The starting design is a 75-residue minibinder that lays two helices against a Streptomyces protein of the nuclear transport factor 2 family. All structures and binding changes here come from a computational model that rates predicted interfaces, not from measurement.

Target sequence: MATADRFRAAVDNRDLAALDDLFTDDIRFYSPVKFAPFEGKPLVLGLFGVLLRTFEDFRYIGEYTGAAQTSGDGASAPSAVLLFRARAGGRDIHGIDLLHFDDDGRIKEFTVMVRPQSAVQALGEAVRSGLVADGLLPASADR

Starting binder: SEERERKRKEEQKRLSAQAQKLLARYKKYQRELREAEESGASEEEIRRIERILEQIYKQMREIWAKQFALYLAAN

Co-folded model of the target and the binder:
Amino acid sequence: MATADRFRAAVDNRDLAALDDLFTDDIRFYSPVKFAPFEGKPLVLGLFGVLLRTFEDFRYIGEYTGAAQTSGDGASAPSAVLLFRARAGGRDIHGIDLLHFDDDGRIKEFTVMVRPQSAVQALGEAVRSGLVADGLLPASADR
Amino acid sequence: SEERERKRKEEQKRLSAQAQKLLARYKKYQRELREAEESGASEEEIRRIERILEQIYKQMREIWAKQFALYLAAN
């Protein structure tokens, strides 16, 4: 999938401008820690600024392509599942990125699933710390 | 309340438009940086462009901070 290749390259280069070209304006991002999605490209780009720095030893190890129903309206869309491995917050992570594409091949939904539960918790705390460090959350909101 | 949620959605759209303008400027200077590097521009010229990119990124983070606050308040 050409978009998945371009996405992996943007991740490797920490290139938010490249991600902007790959995401739809109304992209939905589903994190492993909250049910409600982050909605809208600028908000999602801000989140990726933290995510790309939070994961250590990040690498993709496999890809599946197909079609699947979206979480938004349930419509079937072309999709990819990118398998990844990483570390965050001192924990080993097994993860997947489920991407749904629009008719132009841009990413309209991005869903992250992570195991095990302790890694999800560590990732959530590491992302929160990164949001504080970037000034996206005040330090007093850390707990 | 429905009124509070409507105001949050309107503010989110306003902030998104502002962030999109900043991102367009970021892309312009990112292209200029690549061109300067490829042409062998001085370290001073490259650092000038890098400082502009840093300032734009700081402004984007200020917008994103407001958007994250609205997201957390609604969710």

On the binder's first helix, Lys27 forms salt bridges with target Asp20 and Asp21. On the second, Trp64 and Phe68 cover a largely nonpolar target patch that includes Phe38, Leu43, Leu45 and Leu136, while binder Tyr71 rests on the target loop from Lys34 to Phe38. The best design at each point serves as the template.

## Candidate 1

Binder Arg61 goes to Lys and Asn75 to His, and predicted affinity rises. On the second helix, Lys61 keeps the salt bridge to target Asp134, while the terminal His75 still touches target Ala36. Binder Phe68 loses contact with target Gly46. These contacts do not explain the gain, and both substitutions carry forward.

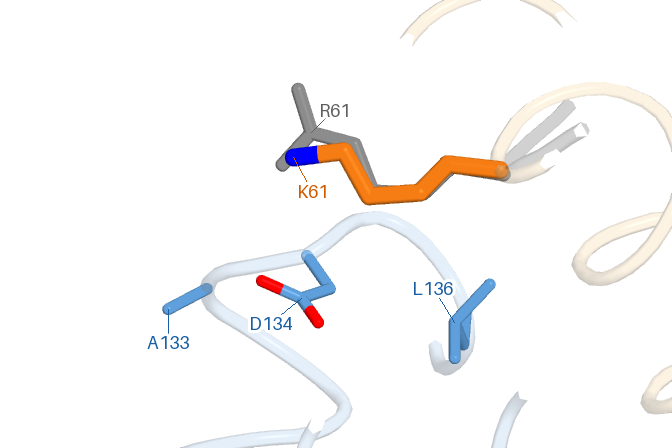
Arg61 to Lys, with the old side chain gray, the new one orange, and target Ala133, Asp134 and Leu136 blue. In every panel, a dashed line is a polar contact in that particular model; a bond that most other predictions lack is treated as absent in the text.

## Candidate 2

Changing binder Ala65 to Trp makes the design far inferior by the score. Alanine sits on the second helix against target Leu136, whereas the variant cannot be placed reliably. The indole is probably too bulky for this spot. Ala65 stays.

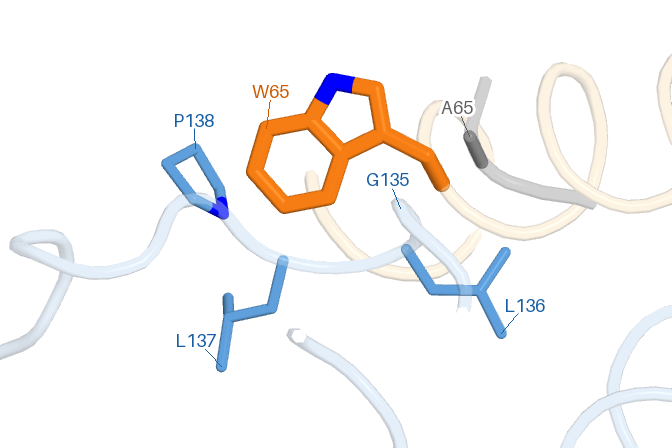
Ala65 to Trp beside target Gly135, Leu136, Leu137 and Pro138.

## Candidate 3

With binder Ala65 to Thr, predicted affinity is lower. Threonine keeps the contact with target Leu136 and hydrogen-bonds to the Gly135 backbone, while binder Lys61 trades packing against target Asp134 for a backbone hydrogen bond. The added bonds may not repay the cost of a larger, beta-branched residue in a helix. The template stands.

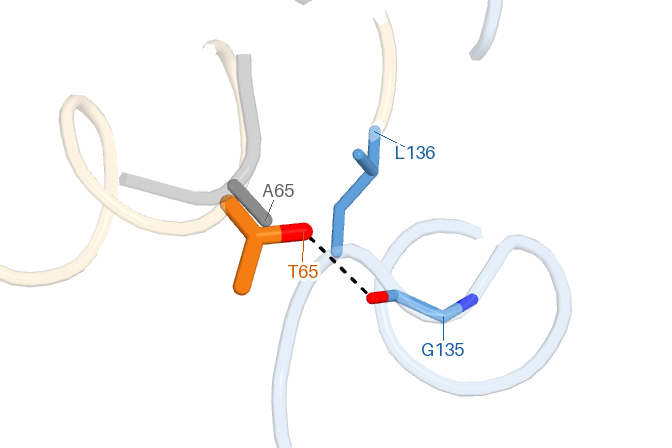
Ala65 to Thr beside target Gly135 and Leu136.

## Candidate 4

Binder Phe68 goes to Tyr, and the modelled interface improves. The ring stays against target Phe38, Leu43 and Leu136, exchanging its packing with Leu47 and Leu131 for hydrogen bonds to the Leu43 and Leu47 backbone. The hydroxyl may help in this pose, though other contacts shift too: binder Gln67 reaches target Pro42, and binder Trp64 loses its hydrogen bond there. Tyr68 is kept.

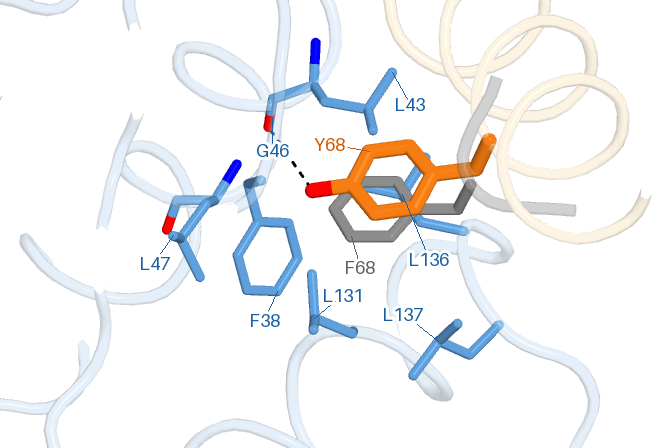
Phe68 to Tyr among target Phe38, Leu43, Leu47, Leu131 and Leu136.

## Candidate 5

The binder takes Ala65 to Thr, Gln67 to Ile and Tyr71 to Gln. Predicted affinity falls sharply. Thr65 again bonds to target Gly135, and position 67 shifts from target Pro42 to Leu43. Position 71 loses its ring, and its backbone hydrogen bond moves from target Pro37 to Glu39. Threonine's earlier result suggests it shares the blame, but the effects cannot be separated. None is kept.

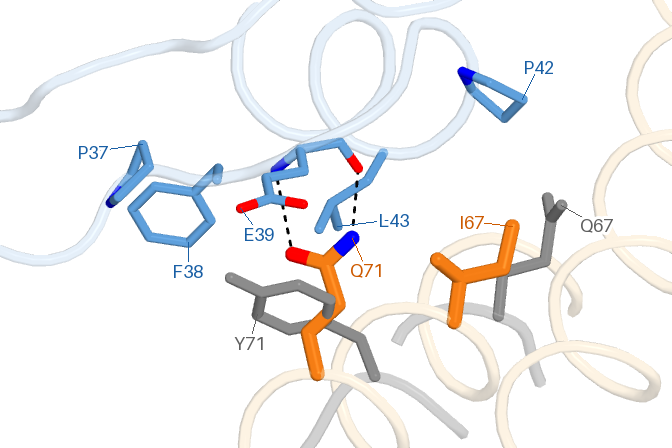
Tyr71 to Gln and Gln67 to Ile near target Pro37, Glu39, Pro42 and Leu43.

## Candidate 6

Binder Ser16 to Phe and Tyr68 to Asp together give much lower predicted affinity. The model finds no dependable binding arrangement. Ser16 only grazes target Pro42 in the template, but Tyr68 fills the nonpolar patch, so putting a carboxylate there is the likelier cause. Both are dropped.

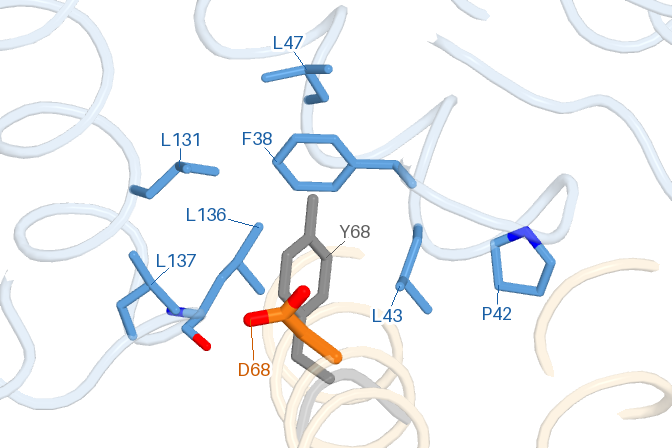
Tyr68 to Asp, overlaid on the template's pose, among target Phe38, Leu43, Leu47 and Leu136.

## Candidate 7

With binder Gln30 to Tyr and Tyr71 to Arg, the modelled interface deteriorates severely. In the template, Gln30 hydrogen-bonds to target Asp15 and Tyr71 to the backbone of target Pro37. The variant's placement is too uncertain to show what replaces these bonds or which substitution does the harm. The template is unchanged.

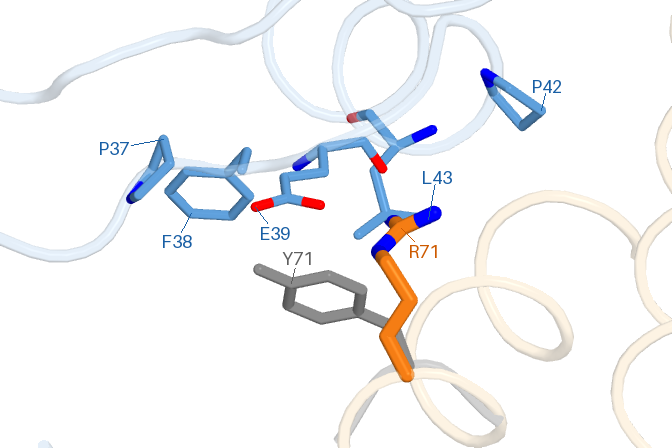
Tyr71 to Arg, overlaid on the template's pose, near target Pro37, Phe38, Glu39 and Leu43.

## Candidate 8

Binder Lys27 goes to Gln and Tyr71 to Phe, and the result is far inferior by the score. No trustworthy pose emerges. Glutamine lacks the charge that pairs with target Asp20 and Asp21, and phenylalanine has no hydroxyl to offer the target's Pro37 backbone. Either loss could matter, and neither substitution is retained.

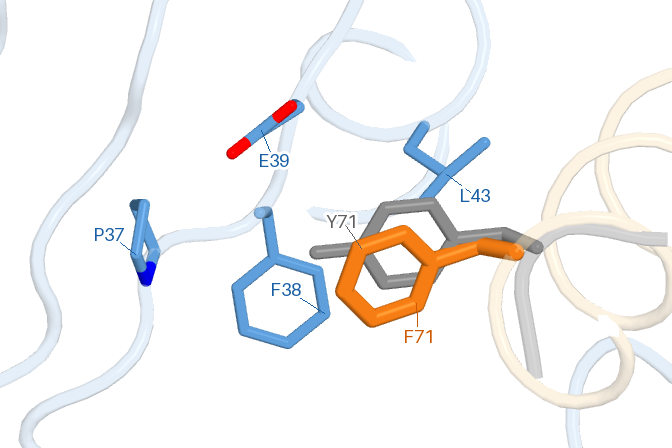
Tyr71 to Phe, overlaid on the template's pose, near target Pro37, Phe38, Glu39 and Leu43.

## Candidate 9

Binder Gln20 to Ser comes with Leu72 to Glu, and predicted affinity is higher. Leu72, late in the second helix, only brushes target Leu137, whereas Glu72 forms a salt bridge with target Lys34. Position 20 goes from no stable contact to skimming target Pro42, which also gains packing from binder Ser16 and Ala19 and a hydrogen bond from Trp64.

Meanwhile, binder Gln30 loses its bond to target Asp15, and binder Lys61 its salt bridge. The new charge pair plausibly helps, though it is not tested alone. Both substitutions enter the template.

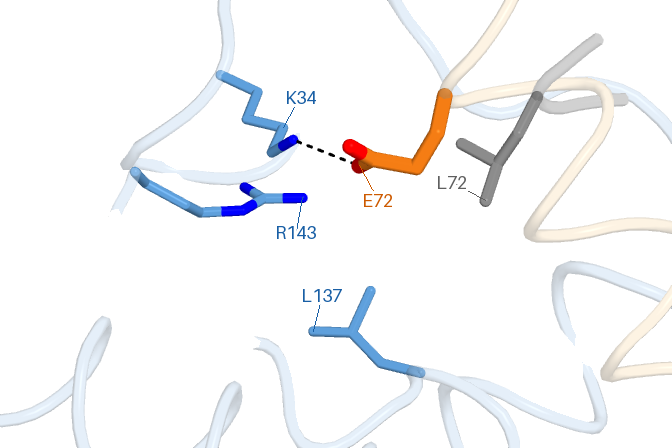
Leu72 to Glu with target Lys34, Leu137 and Arg143.

## Candidate 10

Changing binder Leu23 to Met yields a design superior by the score. This first-helix position now touches target Ala17 as well as Asp20, and binder Gln30 regains its bond to target Asp15. The longer, flexible side chain may follow the target helix more closely. Met23 carries forward.

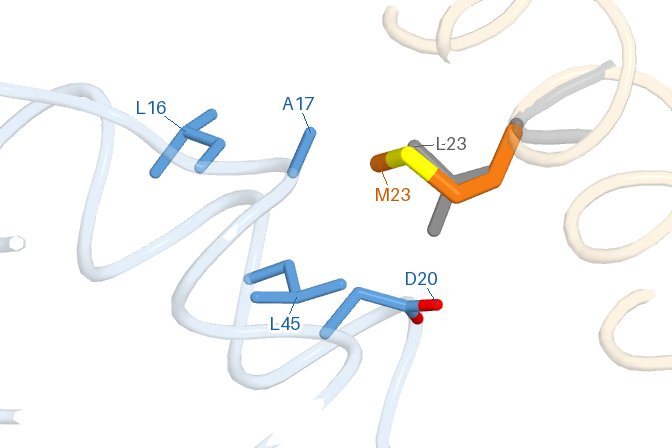
Leu23 to Met near target Leu16, Ala17, Asp20 and Leu45.

## Candidate 11

Binder Tyr68 goes to Phe and Tyr71 to Trp, leaving predicted affinity about the same. Phe68 keeps the tyrosine's contacts except target Leu137. Tyr71 bonds to the target's Ala36 backbone in this template, while Trp71 bonds to Pro37 and extends to Leu43. Both sites appear to tolerate another aromatic ring, but the template stays.

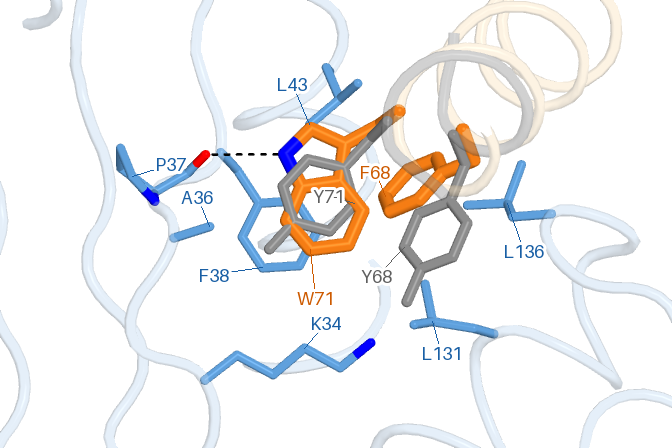
Tyr68 to Phe and Tyr71 to Trp with target Lys34, Ala36, Pro37, Phe38, Leu43 and Leu136.

## Candidate 12

With binder Arg34 to Lys, the design is roughly level by the score. Neither side chain makes a lasting target contact from this first-helix position, which fits the lack of effect. Arg34 remains.

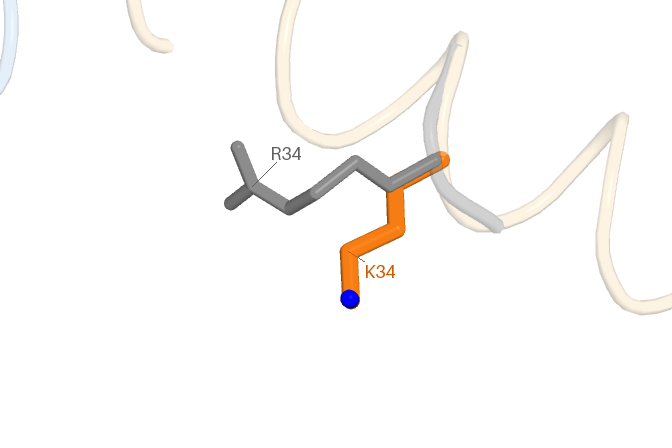
Binder Arg34 to Lys, with no target residue near enough to draw.

## Candidate 13

Binder Lys27 goes to Asp, and predicted affinity falls steeply. Aspartate still lies against target Ala17 and Asp20, but the salt bridges to Asp20 and Asp21 vanish and its negative charge sits close to Asp20. Turning attraction into repulsion is the likely cause. Lys27 stays.

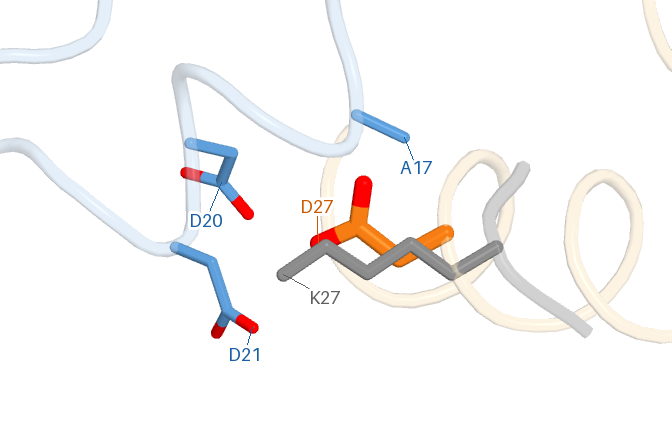
Lys27 to Asp facing target Ala17, Asp20 and Asp21.

## Candidate 14

Binder Tyr68 to Phe, made alone, leaves predicted affinity essentially unchanged. The ring holds the same patch, gaining target Gly46 and losing Leu137. Tyr68 in this template lacks the backbone hydrogen bonds seen in candidate 4, which may be why its hydroxyl is now dispensable. The template keeps Tyr68.

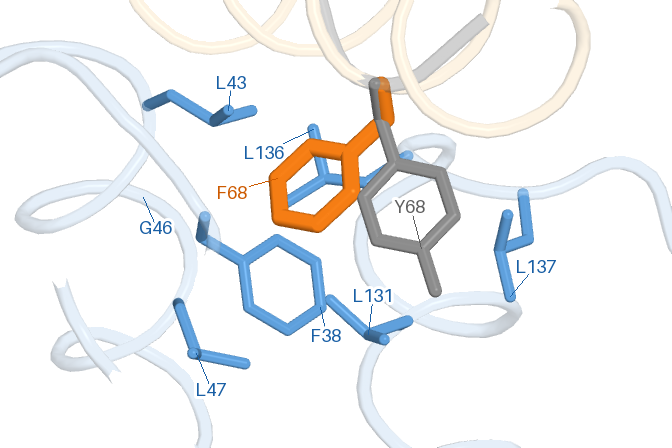
Tyr68 to Phe among target Phe38, Leu43, Gly46, Leu47, Leu136 and Leu137.

## Candidate 15

The binder takes Gln30 to Arg, Ala65 to Ile and His75 to Thr, and the modelled interface deteriorates markedly. Arg30 turns the hydrogen bond with target Asp15 into a salt bridge, and Thr75 adds a hydrogen bond to target Lys34. Ile65 presses against target Gly135 and Leu136, which alanine only grazes. These gains do not explain the result, although enlarging position 65 is again a suspect. All are discarded.

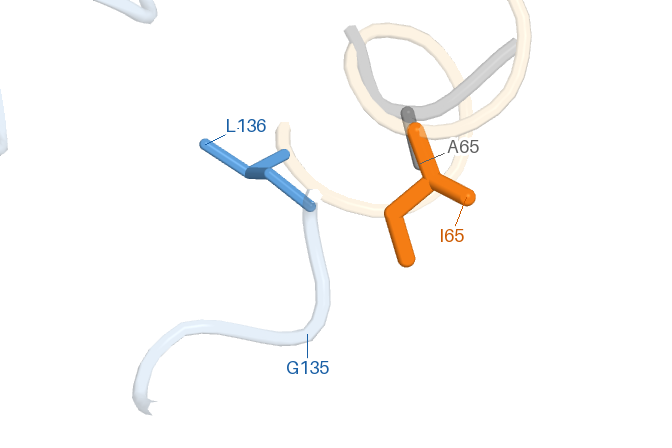
Ala65 to Ile beside target Gly135 and Leu136.

## Candidate 16

Binder Ser16 goes to Asn, Gln67 to Leu and Tyr68 to Phe. Predicted affinity rises. Asn16 stays on target Pro42, Leu67 covers Pro42 as well as Leu43, and Phe68 again trades target Leu137 for Gly46. Binder Gln12 gains a bond to the target's Glu39 backbone, while binder Gln30 loses its bond to Asp15. Since Phe68 alone is neutral, the gain probably involves the other substitutions, perhaps through leucine's nonpolar packing. All three are kept.

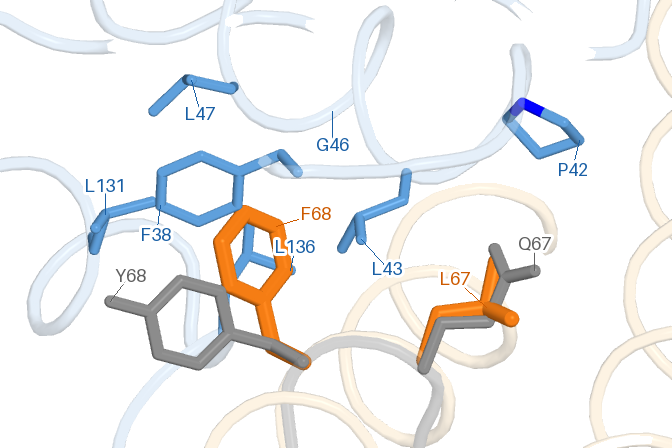
Tyr68 to Phe and Gln67 to Leu with target Phe38, Pro42, Leu43, Gly46 and Leu136.

## The resulting design

Candidate 16 is the best overall, with predicted affinity far higher than at the start.

Final binder: SEERERKRKEEQKRLNAQASKLMARYKKYQRELREAEESGASEEEIRRIERILEQIYKQMKEIWAKLFALYEAAH

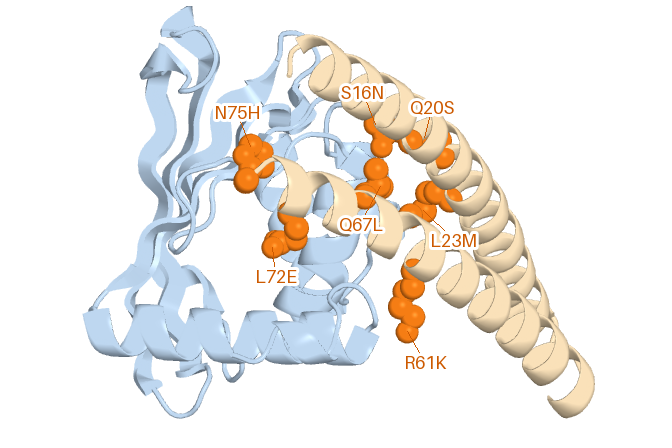
The final complex, with the target pale blue, the binder pale orange and side chains that differ from the start as orange spheres.

The predictions favor an aromatic core on the binder's second helix. Trp64, never varied, lies across target Pro42, Leu45 and Leu136. Position 68 suits Phe or Tyr against target Phe38 and the surrounding leucines, with Leu67 fitting alongside. Position 71 appears to prefer a ring that can hydrogen-bond to the target loop's backbone, Tyr or Trp, though it is never changed alone.

Around this core, the predictions favor a positive charge at binder position 27 facing target Asp20 and Asp21, with Met23 beside it. Binder Glu72 opposite target Lys34 is a plausible further asset. They disfavor an acid at position 27, enlargement of Ala65 and, on the evidence of combined substitutions, loss of the ring at 68 or 71. Extra hydrogen bonds or salt bridges do not by themselves ensure higher predicted affinity.